The target is the large ribosomal subunit protein bL12 C-terminal domain-containing protein from Bacteroides.

Target sequence: MFSSCSNEENVIDSDENSVEFIDQSKQFDNEDRSTYNIILVGLQNPDYKTRVMLEIKKLFMYDLKTAKYLVEQAPSFLGKTTTEASSWYVSRLVDAGAKVRLE

Starting antibody Fv, with the heavy (HC) and light (LC) chains each numbered sequentially: VH: EVQLVESGGGLVQPGGSLRLSCAASGFELRYDFIHWVRQAPGKGLEWVGWIVEPIKKTNYADSVKGRFTISADTSKNTAYLQMNSLRAEDTAVYYCARELGYSLDSSDDDSGLQYWGQGTLVTVSS VL: DIQMTQSPSSLSASVGDRVTITCRASQDISIELAWYQQKPGKAPKLLIYSASRLESGVPSRFSGSGSGTDFTLTISSLQPEDFATYYCQQGYDSVYTFGQGTKVEIK

Here is the predicted structure of the unmutated complex.
């Protein structure tokens, strides 16, 4: 498996293509058109650092060195998610002890 | 009560196909990593693969990659293992297992394979 | 793949003995190691997760230790119901790996 939310498409194309695609009263499926950046804001408590690092590694398929860097450099970008998957990611990260934001 | 029940095992010829089911009850399958683990007669445990349905991710052991596919139907609370191009070395009892994540608000904080089914036997023989 | 090597492959012990089983990972897996017990004809049962944390309902005579590459399962005073096969399992990477197992038999 490749890292950083491989489920969210292999390529992030121009946002202009996505906007152009939407005009003119087109029917669309909001779940597939909305994406969020998952931002690690920090830890709920410093004691949760290892749990959060391991959860980030697991959920986003990073190596441990990368997960450690992302925790230590918070606020940091973890990956992208669709609207329908976002609550699942947030729940897992918060349960491990993270503070997260969707953008 | 949490339960996992495997079914669909049986005798199949080399090169054949078989689909196993893992029916979950007492929890919603969509919230967890669901694993398949196999055990050849008289041998140790071998991980086969996992699925996380809400994010549409799977992964597989090299020994089965390209031949086996894990899927789930959350409306039936059931995971599946589709096995193709079966070989004699695929003969095993196949288990499904549930992996939980960490939780700050629960004493059930754990990341191991906490719940296992009873297993279903697949025999690949001429 | 991360290789997991258990020692010994089997051992004989008496009730009341202290039993030690080791597991070595081919690379640093932090604390991402679990121990399972399996009795004949049954599914495995989780004993220890995160290297040292005891699963709910598991007797306190079981303990786990280690981090990095070297891990140990200890049974402080072996009981009749503890004669089984024990497996370690790494959960560190996206490809999970079990040790080959350690059979604990009555002497």
């Amino acid at each position: 498996m490749f890292s950083s939310c491989s489920n969210e498409e292999n390529v992030i194309d121009s946002d202009e293509n996505s906007v152009e695609f939407i005009d003119q009263s087109k029917q669309f499926d909001n779940e597939d058109r909305s994406t969020y950046n998952i931002i690690l804001v920090g830890l709920q408590n410093p004691d949760y650092k290892t749990r959060v690092m391991l959860e980030i590694k697991k959920l986003f398929m990073y190596d441990l060195k990368t997960a450690k860097y992302l925790v230590e450099q918070a606020p940091s970008f973890l990956g992208k998610t669709t609207t329908e998957a976002s609550s699942w990611y947030v729940s897992r990260l918060v349960d491990a002890g993270a503070k997260v934001r969707l953008e | 009560e949490v339960q996992l029940v495997e079914s669909g095992g049986g005798l199949v010829q080399p090169g054949g196909s078989l689909r196993l089911s893992c029916a979950a009850s007492g929890f919603e399958l969509r919230y967890d990593f669901i694993h398949w683990v196999r055990q050849a007669p008289g041998k140790g445990l071998e991980w086969v693969g996992w699925i996380v349905e809400p994010i549409k991710k799977t992964n597989y052991a090299d020994s089965v990659k390209g031949r086996f596919t894990i899927s789930a139907d959350t409306s039936k609370n059931t995971a599946y293992l589709q096995m193709n191009s079966l070989r004699a070395e695929d003969t095993a009892v196949y288990y499904c297992a549930r992996e939980l994540g960490y939780s700050l608000d629960s004493s059930d904080d754990d990341s191991g394979l906490q719940y296992w089914g009873q297993g279903t036997l697949v025999t690949v023989s001429s | 793949d991360i290789q997991m090597t258990q020692s010994p492959s089997s051992l004989s012990a008496s009730v009341g003995d202290r039993v030690t089983i080791t597991c070595r990972a081919s690379q640093d897996i932090s604390i991402e190691l679990a121990w399972y017990q399996q009795k004949p004809g049954k599914a495995p049962k989780l004993l220890i997760y995160s290297a040292s944390r005891l699963e709910s309902g598991v007797p306190s005579r079981f303990s786990g230790s280690g981090s990095g590459t070297d891990f140990t399962l200890t049974i402080s005073s072996l009981q009749p119901e503890d004669f089984a096969t024990y497996y370690c399992q790494q959960g560190y990477d996206s490809v999970y790996t079990f040790g080959q197992g350690t059979k604990v038999e009555i002497k």

All structures and effects described here are computed, and none has been confirmed by experiment.

The first mutant combines HC E99Y, HC Y102E and LC Y96G, and it ranks far worse than the starting design, which remains the reference. In the reference, HC E99 forms a salt bridge with target K58, LC Y96 grazes the same lysine, and HC Y102 lies against target R51 and A96. The mutant cannot be placed reliably on the target, so its own contacts are unknown. Removing both neighbours of K58, including its counter-charge, is a plausible cause, but the three mutations cannot be separated.

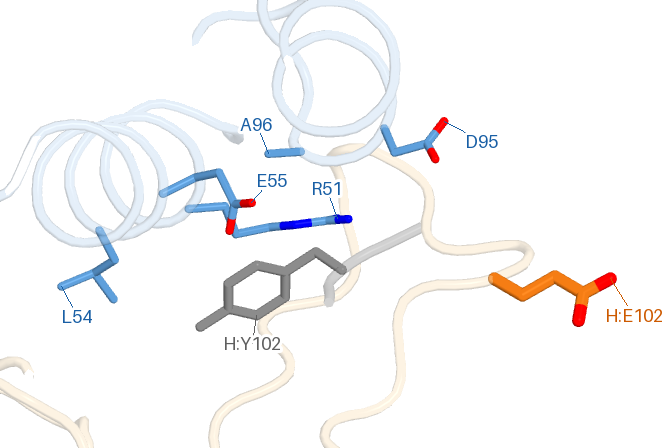
HC Y102E, overlaid on the reference pose near target R51, E55, D95 and A96, with the old side chain in gray, the new one in orange and target residues in blue. Dashes in these pictures mark polar contacts in a single prediction; the text counts only contacts that most of the models share.

With HC R30S and HC F33M, predicted affinity decreases sharply, and the binding mode becomes uncertain. HC R30 only brushes target W88 in the reference, whereas the HC F33 ring contacts target K58, L59, W88 and R92. Methionine is also hydrophobic, but it is flexible and offers no flat face to a tryptophan or an arginine. That makes the lost ring the likelier problem, though neither mutation is tested alone.

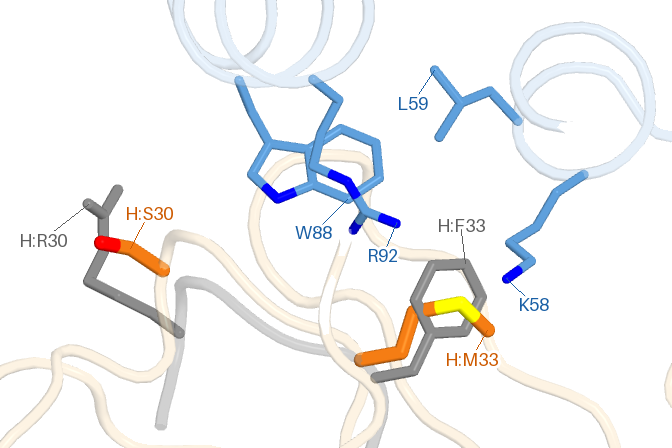
HC F33M and R30S, with target K58, L59, W88 and R92.

LC E32K on its own is predicted to bind much more weakly. The original glutamate rests against target L54, and with lysine there is no dependable model of the complex. Target K57 is close by, so reversing the charge may put two positive groups together. A longer side chain could also be awkward to fit beside L54.

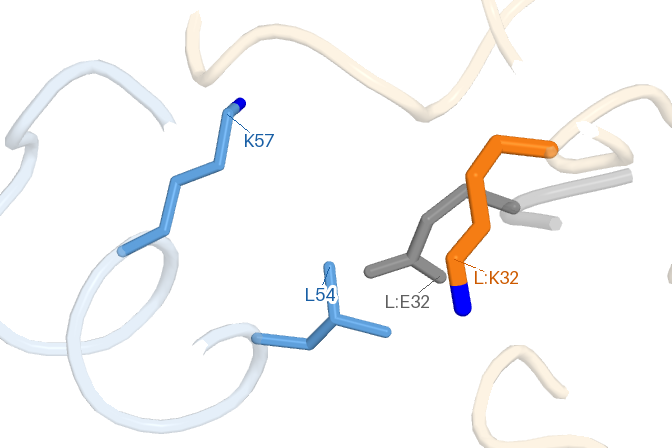
LC E32K, with target L54 and K57.

The pair HC F33Y and HC I55A ranks far better and becomes the new reference. HC Y33 keeps the ring's contacts with target K58, W88 and R92 but gives up L59. HC A55 still touches target Y89 but does not reach W88 as isoleucine did, and LC S94 loses its contact with target M61. These losses do not explain the gain. The added hydroxyl may suit the charged surroundings, or the smaller alanine may let the loop settle more comfortably, and either mutation could be responsible.

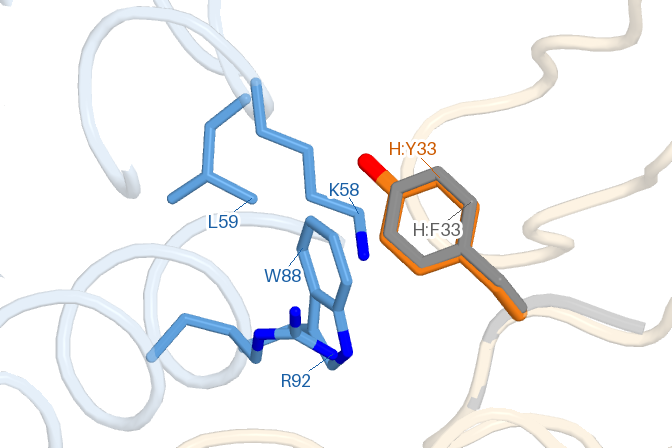
HC F33Y, with target K58, L59, W88 and R92.

Adding HC D109Y causes a large decrease in predicted affinity. In this reference, HC D109 makes a salt bridge with target R51. The tyrosine instead hydrogen bonds to target K58, and HC L104, in the same CDR-H3 loop, loses its contact with target Y48. The likely reading is that, in this pose, one new hydrogen bond does not make up for an ion pair and the neighbouring packing.

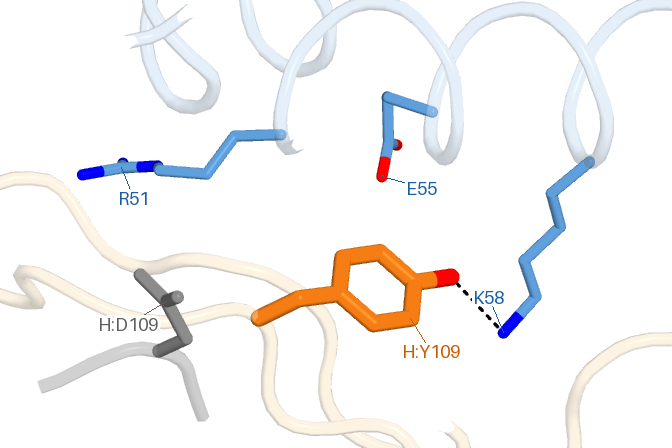
HC D109Y, with target R51, E55 and K58.

The triple mutant HC G26D, HC D109E and LC D93F also ranks far below the reference, and its placement on the target is doubtful. Beforehand, HC G26 has no stable target contact, HC D109 pairs with target R51, and LC D93 just reaches target K57. Glutamate preserves the charge at HC 109 but moves it outward, phenylalanine removes an acid near a lysine, and replacing glycine can strain a loop. Any of these could contribute.

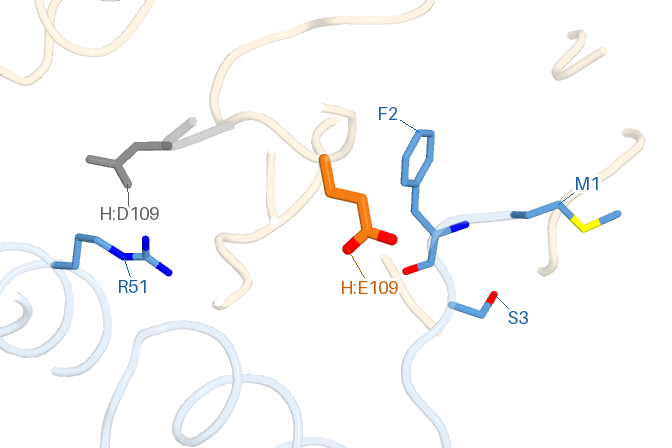
HC D109E, overlaid on the reference pose, with target R51 and the N-terminal M1, F2 and S3.

Trimming HC 55 further with A55G gives a mutant that is predicted to bind far more weakly and has no well-defined pose. The alanine methyl group sits against target Y89. Glycine removes that group and gives the CDR-H2 backbone more freedom. Since alanine is compatible with a good rank, the position seems to need little bulk, but it does appear to need a side chain for packing, for restraint or for both.

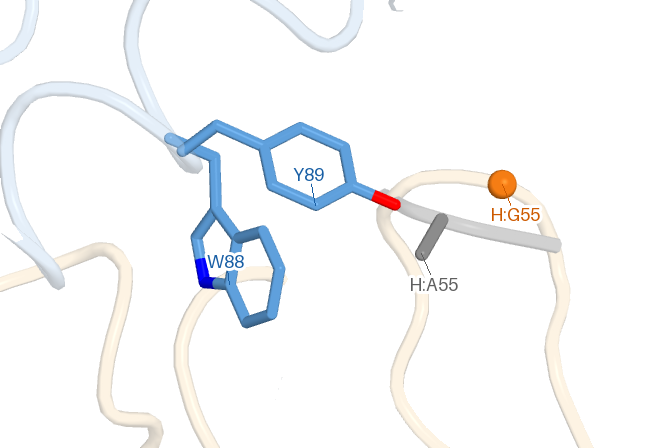
HC A55G, overlaid on the reference pose, with target W88 and Y89.

When HC Y31N, HC L104I and LC E32F are made together, predicted affinity again falls steeply. In the reference, HC Y31 hydrogen bonds to target W88 through backbone, HC L104 lies against target Y48 and D95, and LC E32 meets target L54. The mutant's arrangement is too uncertain to show which contacts survive. It removes one ring, adds another in place of an acid and puts a branch close to the CDR-H3 backbone, so no single cause can be assigned.

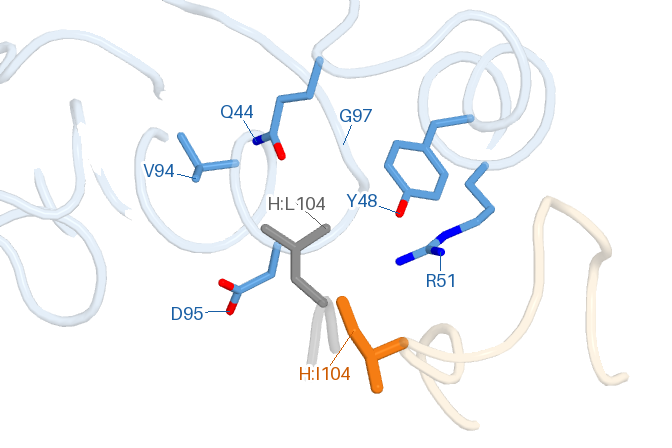
HC L104I, with target Y48, R51, V94 and D95 among the surrounding residues.

HC P54I ranks better and is carried forward. Proline touches only target W88, while isoleucine extends along that helix to E84 and A85 as well. Around it, HC R30 gains a salt bridge with target E84, HC Y31 now lies against W88, and HC W50 picks up target M61. Elsewhere, HC D109 loses its salt bridge with target R51, and LC Y96 loses a hydrogen bond to target K58. Because this is a single mutation, the gain belongs to it, probably through fuller hydrophobic coverage of the W88 helix and a small shift of the whole interface.

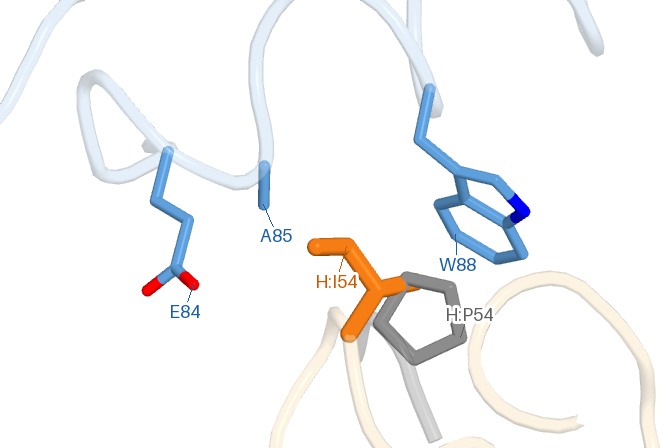
HC P54I, with target E84, A85 and W88.

Combining HC K57M with HC D109Y leaves predicted affinity about unchanged, so the reference stays. HC K57 hydrogen bonds to the backbone of target L59, which methionine cannot do, and the new side chain only skims target L59 and Y89. HC Y109 gains a contact with target L54. A loss and a gain may be cancelling. D109Y is also made in a different setting from before: the aspartate now has no stable partner, so there is no salt bridge to sacrifice.

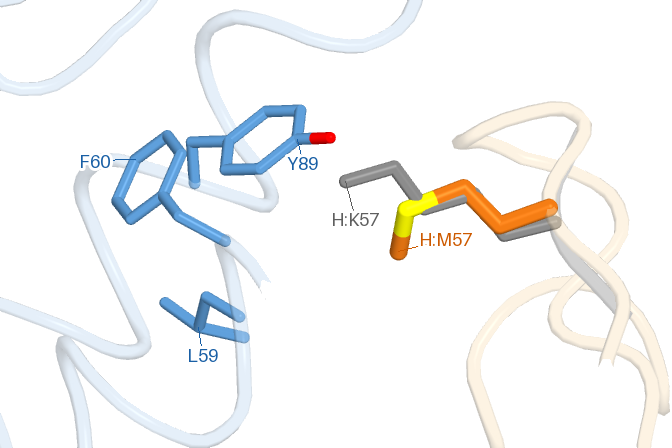
HC K57M, with target L59, F60 and Y89.

HC D108K with LC Y92F ranks level with the reference and is not kept. Neither aspartate nor lysine at HC 108 makes a lasting target contact. LC F92 preserves the tyrosine's contacts with target K57 and L64, including the backbone hydrogen bond to K57, and adds L54. The ring and backbone seem to do the work here, with the hydroxyl dispensable.

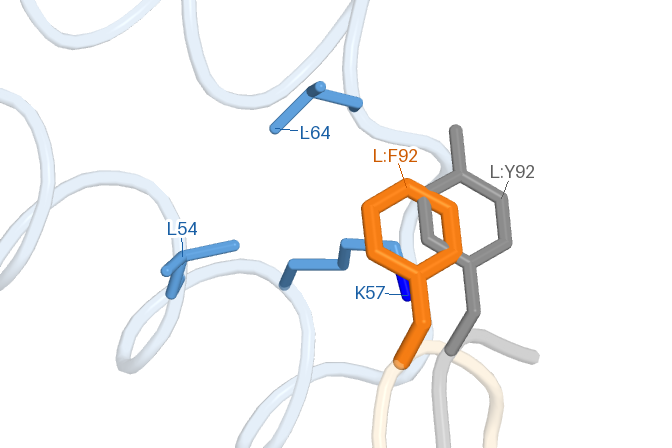
LC Y92F, with target L54, K57 and L64.

The mutant carrying HC D109Y, LC E32V and LC Y92F is predicted to bind more tightly, and it takes over as the reference. HC Y109 lies across target R51, L54 and E55, where the aspartate had no stable contact. LC V32 keeps the L54 contact with a small, nonpolar side chain, and LC F92 again covers target L54, K57 and L64. LC Y96 also regains its hydrogen bond to target K58.

All three new side chains meet target L54, which suggests that they form a better hydrophobic enclosure for that leucine. It is tempting to credit E32V, since the other two have appeared in neutral mutants, but those carried other mutations too. The gain can only be assigned to the set.

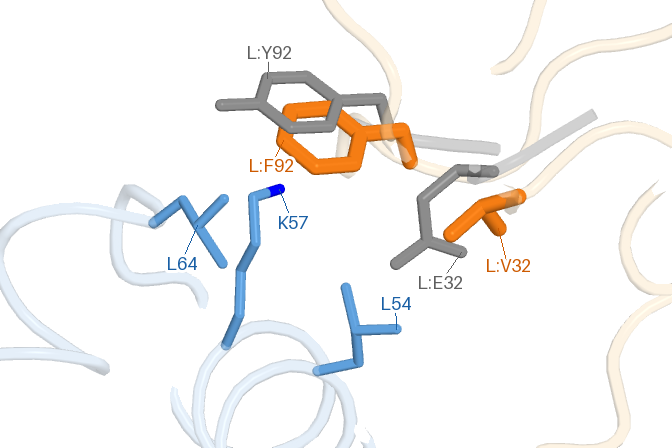
LC Y92F and E32V, with target L54, K57 and L64.

Introducing HC Y102D, HC D108R and HC Y109Q makes no appreciable difference to the rank, and none is retained. HC Y102 hydrogen bonds to target E55 and contacts E55, D95 and A96, whereas aspartate only grazes D95. HC Q109 keeps target R51 but loses L54 and E55, and HC 108 stays at the fringe of R51 with either charge. The contacts do not explain why so much can be lost at no predicted cost. This part of CDR-H3 may contribute less than it appears to, or the mutations may compensate for one another.

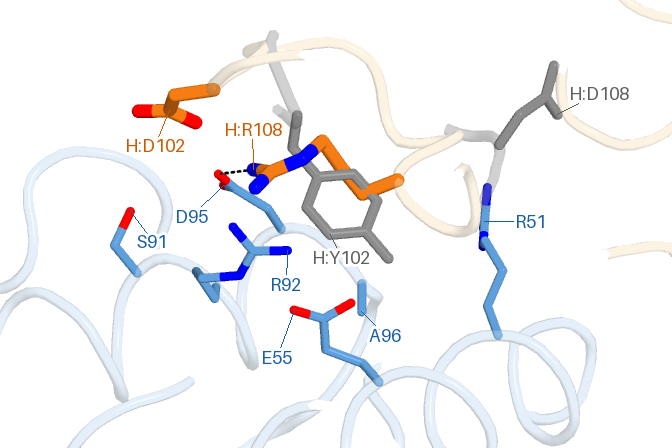
HC Y102D and D108R, with target R51, E55, R92, D95 and A96.

Predicted affinity holds steady with HC K56G, so the reference is unchanged. Neither lysine nor glycine makes a stable contact with the target. Glycine is thus tolerated right next to HC 55, where it is very costly, presumably because only HC 55 presents its side chain to target Y89.

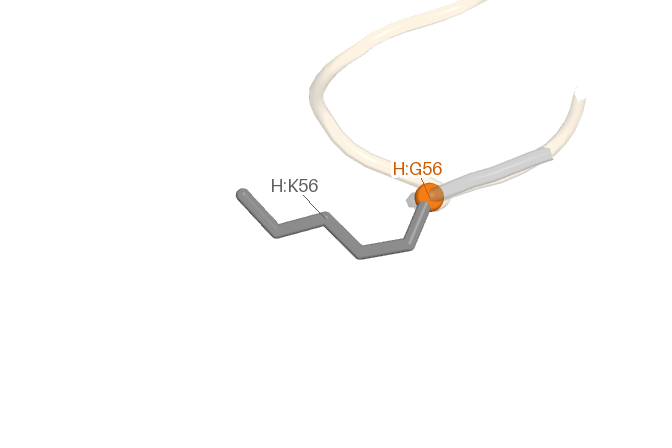
HC K56G, with no target residue close enough to be shown.

HC K56G together with HC D108K likewise ranks about the same and is not adopted. HC 56 remains out of contact, and lysine at HC 108 gives up only the aspartate's marginal touch on target R51. Both positions look peripheral, which fits the neutral outcome of every mutant that alters them.

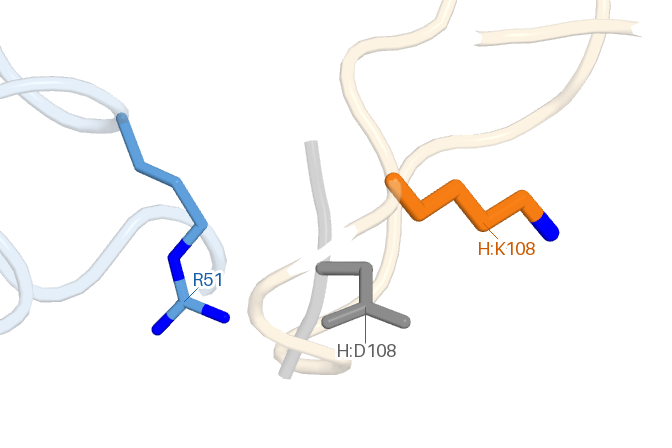
HC D108K, with target R51.

The best design overall carries HC F33Y, P54I, I55A and D109Y, plus LC E32V and Y92F. It ranks far better than the starting design, and its interface is predicted with confidence.

Final sequence: VH: EVQLVESGGGLVQPGGSLRLSCAASGFELRYDYIHWVRQAPGKGLEWVGWIVEIAKKTNYADSVKGRFTISADTSKNTAYLQMNSLRAEDTAVYYCARELGYSLDSSDYDSGLQYWGQGTLVTVSS VL: DIQMTQSPSSLSASVGDRVTITCRASQDISIVLAWYQQKPGKAPKLLIYSASRLESGVPSRFSGSGSGTDFTLTISSLQPEDFATYYCQQGFDSVYTFGQGTKVEIK

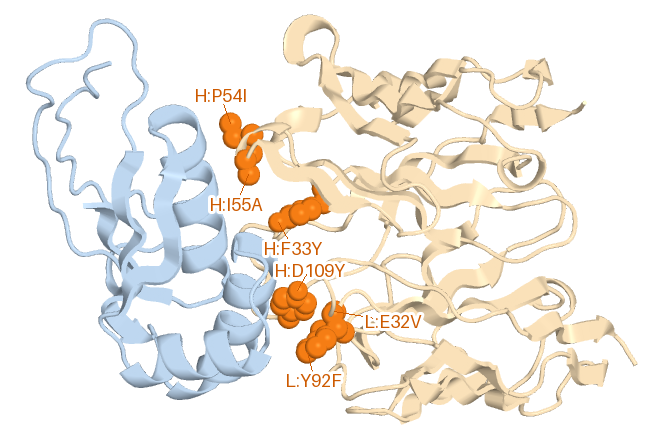
The final complex, with the target in pale blue, the binder in pale orange and the side chains that differ from the start as orange spheres.

On this target, the predictions favor close coverage of two hydrophobic sites with polar partners around them. At target W88 and Y89, that means an aromatic ring at HC 33, a branched hydrophobic residue at HC 54 and a small side chain at HC 55, supported by HC Y31 and V52, with HC R30 pairing with target E84. At target L54, they favor a small nonpolar residue at LC 32 together with a ring at LC 92 and tyrosine at HC 109, although glutamine there is tolerated in one combination. Between the sites, the best design engages target K58 through HC E99 and LC Y96, target M61 through HC W50 and the backbone of target L59 through HC K57.

HC 56 and HC 108 appear permissive. The predictions argue against lysine at LC 32, glycine at HC 55 and replacing HC D109 while it is paired with target R51. On the weaker evidence of combined mutants, they also disfavor removing the HC 33 ring or the partners of target K58.